# A nanobody interface with a RelE/StbE family toxin

The target was a RelE/StbE family addiction module toxin from Clostridiaceae, possibly a single domain of it.

Target sequence: MTAKIRINPVATADLQEIKKYISEDSVEAATKIIKEIIKKIERLAEFPESGTMLMYKIRLKSKYRYIICGQYPIFYIYENNIVSIQRILHGKRDYMSLLNNDNEFNC

Starting nanobody sequence: EVQLVESGGGLVQTGGSLRLSCTASGSPISNFYIGWYRQVPGTQYELVAGITLSGRTNYEDSVKGRFTISRDNAKNTLYLQMNSLKPEDTGMYYCAGFDVEYVGESWGQGTQVTVSS

A model of the two together, with the target as the first chain:
């Protein structure tokens, strides 16, 4: 059974920021990166549990999983046959500051 | 500005067929993770059929084998072929998707499908 994909508004804003930042150098490169991120997300419909459980990485209680596209970790929750994309970040950012904010991951 | 415009709705008898079209402007249809949603009076929107950027399709269980989603990149158009229509297929059908060029969700205005007994 194929899972349904939802990209939440915060993750959409993350993507818009990524596109804006890269577009300062190349609009074509920005679009290519957004397409690759969306293609990775699309595969979660068939393999919703393929992401790494975040709680095993940071030793905090969390229902979040992630996959990586290039330099961009993609954080999501899989519940009730729905993959909900929560955040899309740059891989060198401190995940801990974002993961300790319950409003950004639990809302 | 990105726009999605649906057409092809109408009134049809049970067992009949309709083909819905969704023409994109402002962005290539190939830049969308896109599908057809419907809203039956008194219900939430439900995804009826979707097509990924790579062309993989998916369907709600109640329409499998009766509905076919497709796209024609040269015509910038998404299609939904609806066969063996039932009264419960009645509703407003929307073309909606996520546009990777402008990074966001886009929705059409909808096209009414009414299936009579």
């Amino acid at each position: 059974m194929t899972a349904k994909i939802r990209i939440n508004p915060v993750a959409t804003a993350d993507l818009q920021e990524i596109k804006k930042y890269i577009s300062e150098d190349s609009v074509e490169a920005a679009t290519k990166i957004i397409k690759e991120i969306i293609k990775k997300i699309e595969r979660l419909a068939e393999f919703p549990e393929s992401g790494t459980m975040l709680m095993y990485k940071i030793r905090l209680k969390s229902k979040y999983r992630y996959i990586i596209c290039g330099q961009y970790p993609i954080f999501y929750i899989y519940e009730n046959n729905i993959v909900s994309i929560q955040r899309i970040l740059h891989g060198k950012r401190d995940y801990m500051s974002l993961l300790n904010n319950d409003n950004e991951f639990n809302c | 500005e990105v726009q999605l415009v649906e057409s092809g709705g109408g009134l049809v008898q049970t067992g009949g067929s309709l083909r819905l079209s969704c023409t994109a402007s402002g962005s290539p249809i190939s830049n969308f993770y896109i599908g057809w949603y419907r809203q039956v009076p008194g219900t939430q929107y439900e995804l009826v059929a979707g097509i990924t950027l790579s062309g993989r399709t998916n369907y709600e269980d109640s329409v499998k084998g009766r509905f076919t989603i497709s796209r024609d990149n040269a015509k910038n158009t998404l299609y939904l072929q609806m066969n063996s229509l039932k009264p419960e297929d009645t509703g407003m059908y929307y073309c909606a998707g996520f546009d990777v060029e402008y990074v966001g969700e886009s929705w059409g205005q909808g096209t009414q499908v009414t299936v009579s007994s």

The site combined helical target residues, including Thr12, Leu15, Gln16, Lys19, Ile34, Lys35, Ile38, Lys39 and Glu42, with the strand residues Ile5 and Ile7. Numbering is sequential along each chain and follows no antibody scheme. All structures and outcomes were computed, and none was measured in an assay. Each trial mutated the current lead, initially the starting nanobody.

## The hydrophobic patch and its neighbours

Trial 1 put glycine in place of both Phe98 and Glu105 in CDR3. Versus the current lead, the variant was predicted to bind far worse. Phe98 had rested against target Ile7, Thr12, Leu15 and Ile38, whereas Glu105 only grazed target Arg6. The variant could not be placed reliably, and stripping the ring from a largely hydrophobic patch seemed the likelier cause.

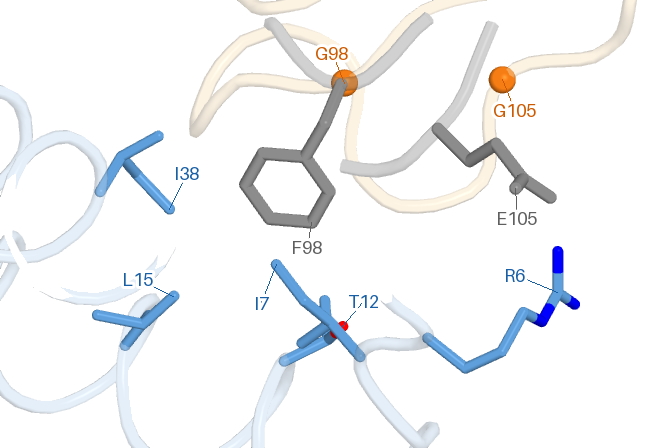
Glycines at 98 and 105, overlaid on the lead's pose near target Arg6, Ile7, Leu15 and Ile38, with old side chains gray, new ones orange and target residues blue. Throughout, dashed lines are the polar contacts of just the one model drawn; only those that persist from model to model count as bonds in the text.

With serine in place of Asn31 (CDR1) and asparagine in place of Leu53 (CDR2), trial 2 was expected to underperform the lead badly. Asn31 had hydrogen-bonded to target Lys35, and Leu53 had lain against target Ile38, Lys39 and Glu42. No dependable pose emerged. A polar amide may be a poor substitute for leucine on that carbon-rich surface.

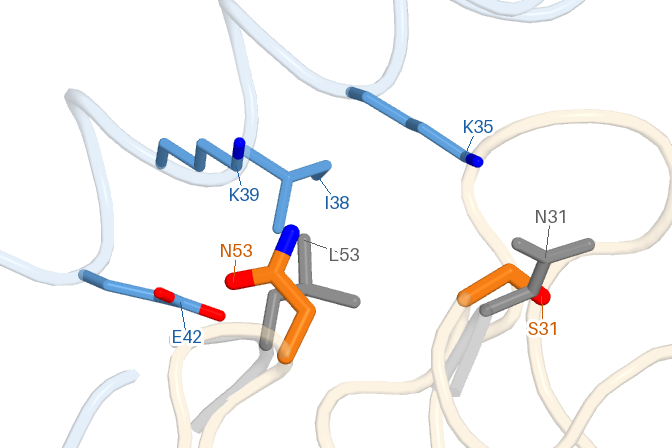
Ser31 and Asn53, overlaid on the lead's pose near target Lys35, Ile38, Lys39 and Glu42.

Trial 3 carried tyrosine in place of Phe98 and leucine in place of Val100, and was modelled to bind less readily. Val100 had fitted against target Ile34, Lys35 and Ile38. Both mutations added bulk, and tyrosine added a hydroxyl, so crowding was plausible, although the pose was too uncertain to show it.

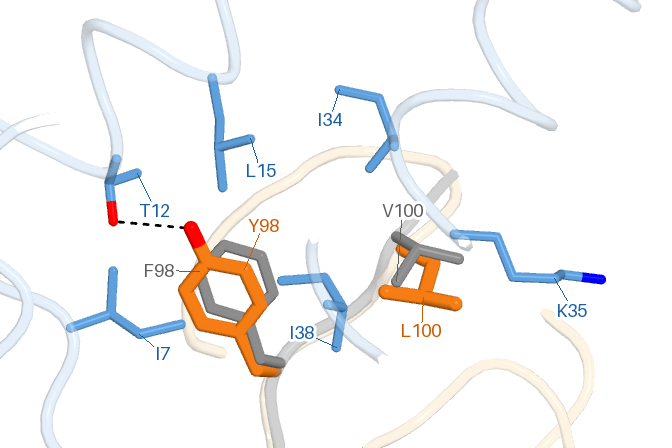
Tyr98 and Leu100 with target Ile7, Leu15, Ile34 and Ile38.

Owing to leucine in place of Phe98 and threonine in place of Val103, the predicted complex weakened greatly in trial 4. Val103 had contacted target Leu15, Gln16 and Lys19. No reliable placement was found, and either the smaller side chain at 98 or the more polar one at 103 could have been responsible.

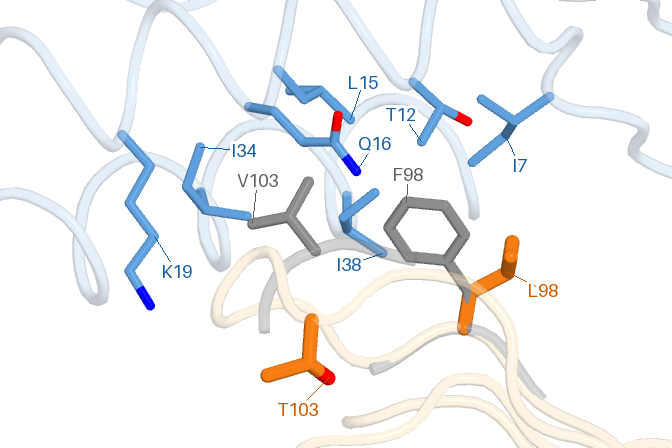
Leu98 and Thr103, overlaid on the lead's pose near target Ile7, Leu15, Gln16 and Lys19.

## The charged flanks at target Lys19 and Glu42

Swapping in asparagine in place of Tyr33 (CDR1) and glutamine in place of Glu101 (CDR3) left an about equally good predicted binder in trial 5, and the lead was retained. Tyr33 had touched target Ile5 and Glu42. Asn33 lost Ile5 but hydrogen-bonded to Glu42, and binder Arg56 gained contact with target Glu46. Gln101 gave up the salt bridge to target Lys19 while keeping the backbone hydrogen bond. Gains and losses may have balanced.

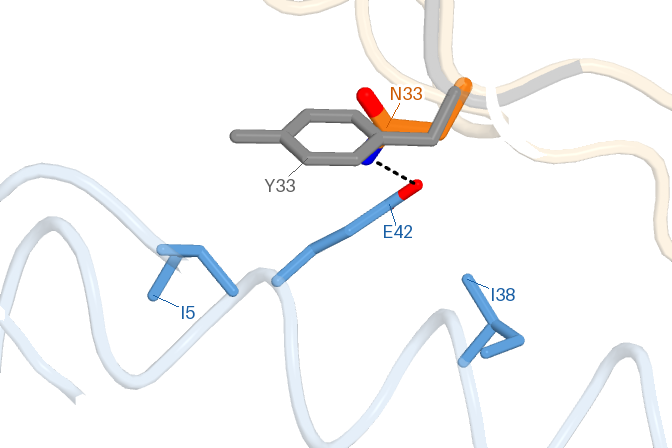
Asn33 with target Ile5, Ile38 and Glu42.

The trial 6 variant, with valine in place of Glu101 and isoleucine in place of Tyr102, was predicted to preserve affinity and did not replace the lead. The backbone bond to target Lys19 again outlasted the salt bridge, and either residue at 102 only brushed that lysine. The charge at 101 therefore appeared dispensable in this design.

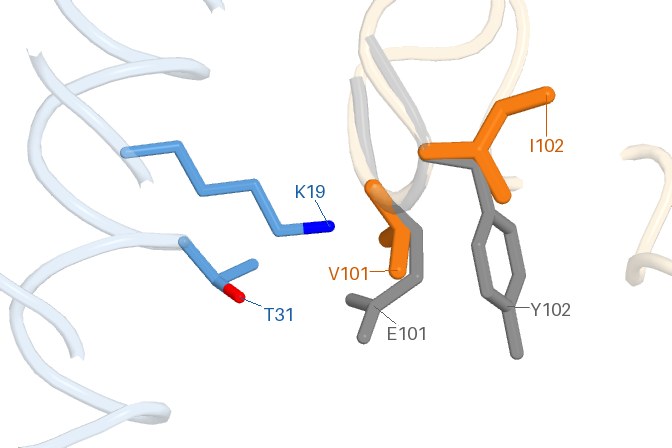
Val101 and Ile102 with target Lys19 and Thr31.

Trial 7 combined asparagine in place of Tyr33 with glutamate in place of Leu53. Against the lead, it was predicted to bind far worse, and it had no trustworthy pose. Because Asn33 had been tolerated in trial 5, suspicion fell on Glu53, which would exchange hydrophobic contact for a negative charge near target Glu42.

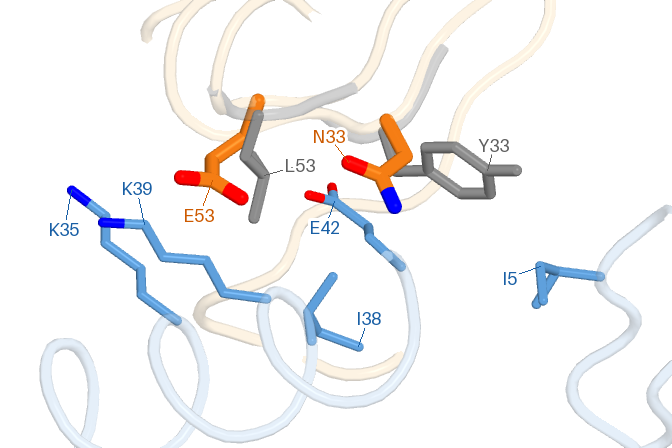
Asn33 and Glu53, overlaid on the lead's pose near target Ile5, Ile38, Lys39 and Glu42.

With tryptophan in place of Tyr33 and aspartate in place of Ser54 (CDR2), trial 8 was expected to outbind the lead, and both mutations were carried forward. Trp33 kept target Ile5 and Glu42 and also reached Ile38 and Ile41. Ser54 had scarcely met Glu42, while Asp54 placed a like charge close to it. The broader hydrophobic contact may have outweighed that repulsion.

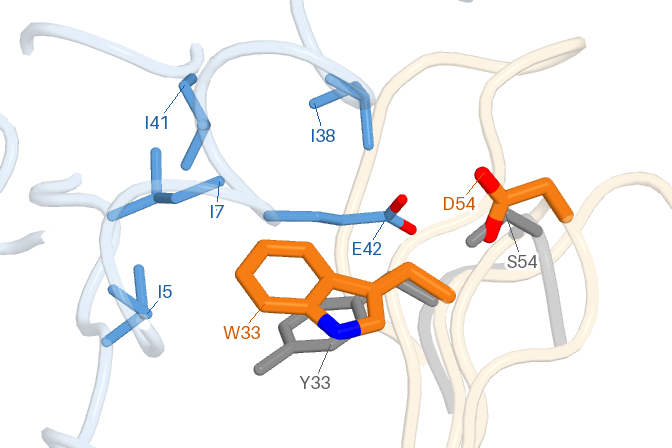
Trp33 and Asp54 with target Ile5, Ile38, Ile41 and Glu42.

Trial 9 carried arginine in place of Trp33 and isoleucine in place of Arg56 (CDR2). It was modelled to bind more readily and became the current lead. Arg33 gave up target Ile38 and Ile41 but kept Ile5 and formed a salt bridge with Glu42. Ile56 made no stable contact, so a salt bridge to target Glu46 and a like-charge approach to target Arg43 both disappeared. The close approach of binder Asp54 to Glu42 also ended. Better charge matching was a plausible explanation, but neither mutation was tested alone.

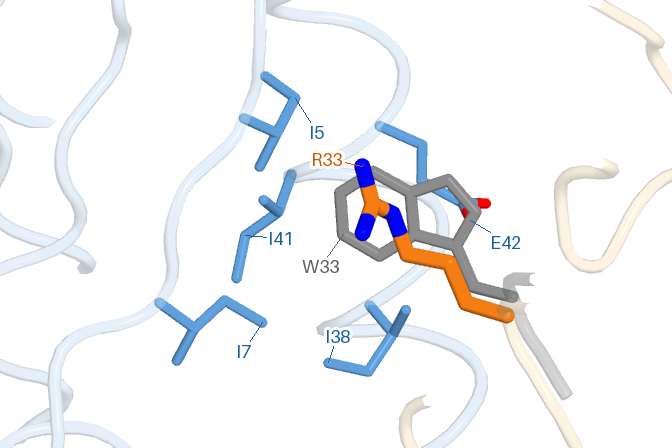
Arg33 with target Ile5, Ile38, Ile41 and Glu42.

## The helix bearing target Lys35 and Ile38

Owing to phenylalanine in place of Asn31 and methionine in place of Arg33, the computed complex weakened sharply in trial 10. Phe31 leaned on target Lys35, which Asn31 barely reached in this lead. Met33 contacted target Ile38 and Glu42 but lost Ile5 and the salt bridge. The added nonpolar contacts apparently did not compensate.

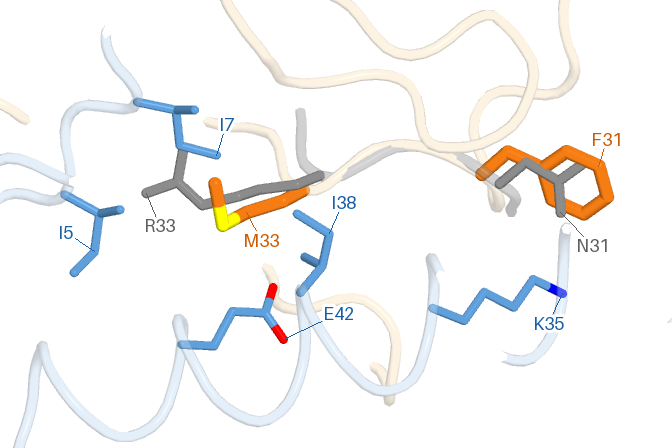
Phe31 and Met33 with target Ile5, Lys35, Ile38 and Glu42.

In trial 11, swapping in arginine in place of Asn31 and glutamate in place of Leu53 left a much weaker predicted binder. Its position on the target was unresolved. Arg31 could have repelled target Lys35, while Glu53 again removed the leucine that covered target Ile38 and Lys39.

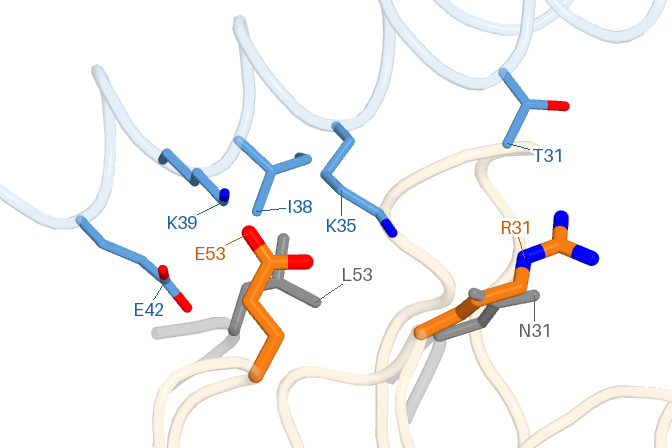
Arg31 and Glu53, overlaid on the lead's pose near target Lys35, Ile38, Lys39 and Glu42.

The trial 12 variant, with alanine in place of Leu53 and tyrosine in place of Phe98, was predicted to lower affinity greatly. Both original residues had contacted target Ile38. Alanine would cover less of it, and tyrosine would bring a hydroxyl to the hydrophobic patch, but no credible pose was available to separate these effects.

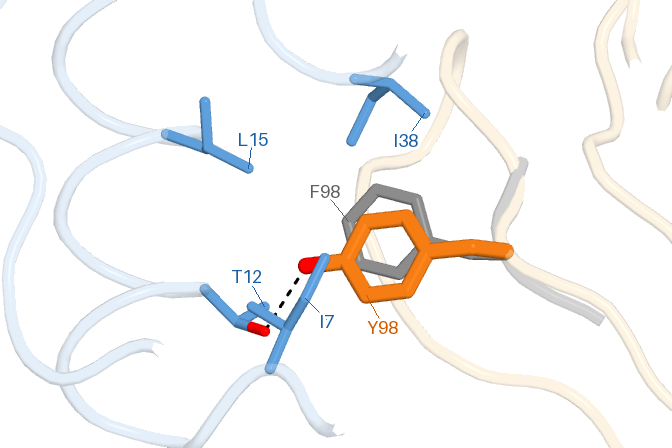
Tyr98 with target Ile7, Thr12, Leu15 and Ile38.

## CDR3 and CDR2 around the central contacts

Trial 13 put glycine in place of Glu101 and glutamine in place of Gly104. Relative to the lead, it was predicted to bind worse. Gly101 kept the backbone bond to target Lys19 but lost a hydrogen bond that Glu101 made to target Thr31 in this lead. Gln104 lacked the faint contact of Gly104 with target Thr12. Moving a glycine may also have altered the loop's preferred shape.

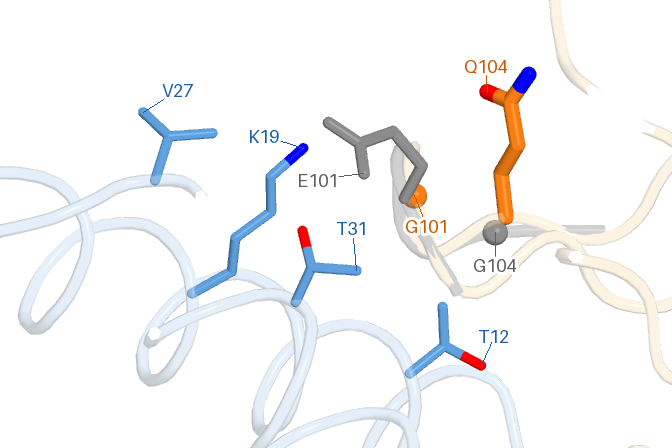
Gly101 and Gln104 with target Thr12, Lys19, Val27 and Thr31.

With valine in place of Leu53 and serine in place of Glu101, trial 14 was expected to underperform the lead. Val53 kept the backbone bond to target Glu42 and contacted Lys35, Lys39 and Glu42, but no longer reached Ile38. Ser101 held target Lys19 through the backbone and missed Thr31. Both side chains may have been too short.

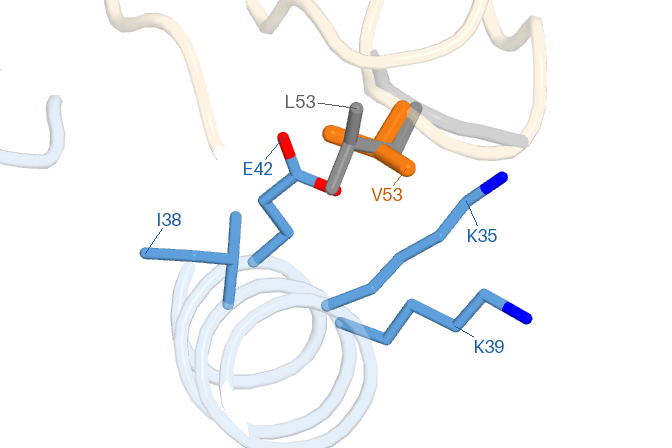
Val53 with target Lys35, Ile38, Lys39 and Glu42.

Trial 15 carried valine in place of Thr52 (CDR2) and serine in place of Gly104, and was modelled to bind far less readily. Val52 lay against target Glu42 as threonine had, and Ser104 lost only the marginal contact with target Thr12. These contacts did not explain so large a decline.

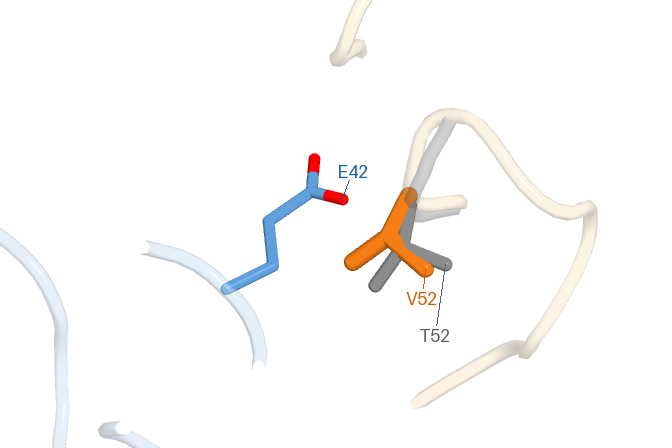
Val52 with target Glu42.

Owing to leucine in place of both Asn31 and Phe98, the predicted complex weakened in trial 16. Leu31 settled against target Lys35, and binder Arg33 gained a hydrogen bond to the backbone of target Ile5. However, Leu98 only skimmed the patch that phenylalanine had filled, binder Val100 lost target Ile38, and binder Glu101 lost target Thr31. The smaller residue at 98 may have loosened the whole loop.

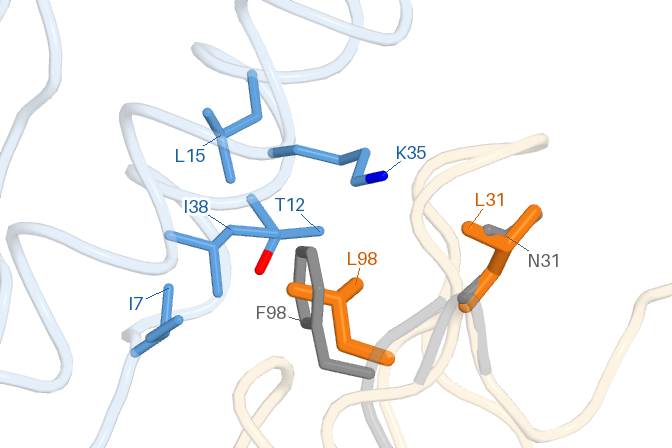
Leu31 and Leu98 with target Ile7, Leu15, Lys35 and Ile38.

## The complete interface

The best design came from trial 9 and differed from the start by Arg33, Asp54 and Ile56. It was predicted to bind far better than the starting nanobody, with moderate confidence in the modelled interface.

Final nanobody sequence: EVQLVESGGGLVQTGGSLRLSCTASGSPISNFRIGWYRQVPGTQYELVAGITLDGITNYEDSVKGRFTISRDNAKNTLYLQMNSLKPEDTGMYYCAGFDVEYVGESWGQGTQVTVSS

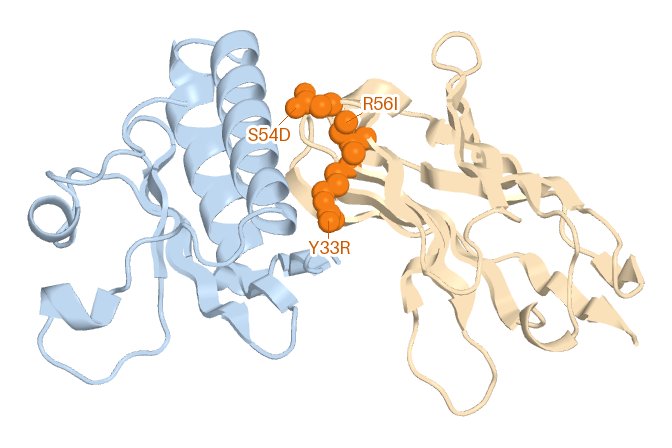
The final complex, with the target pale blue, the binder pale orange and the side chains that differ from the start as orange spheres.

Because mutations were always paired, the preferences at individual positions remained inferences. The predictions favored a hydrophobic centre, with binder Phe98 on target Ile7, Thr12, Leu15 and Ile38, Val100 beside Ile34 and Ile38, Val103 against Leu15, and Leu53 across Ile38 and Lys39. Around it, they favored complementary charges: binder Arg33 paired with target Glu42, and binder Asp54 formed a salt bridge with target Lys39 in the final model. Binder positions 53, 101 and 103 supplied backbone hydrogen bonds to target Glu42, Lys19 and Gln16, respectively. The charge at 101 seemed optional early on, although the final design may have benefited from a side chain able to bond to target Thr31.

The predictions disfavored every variant that replaced Phe98 or Leu53, whether with a smaller, more polar or charged residue. They also argued for keeping glycine at 104 and threonine at 52, and gave no support for trading Asn31 and Arg33 for nonpolar side chains.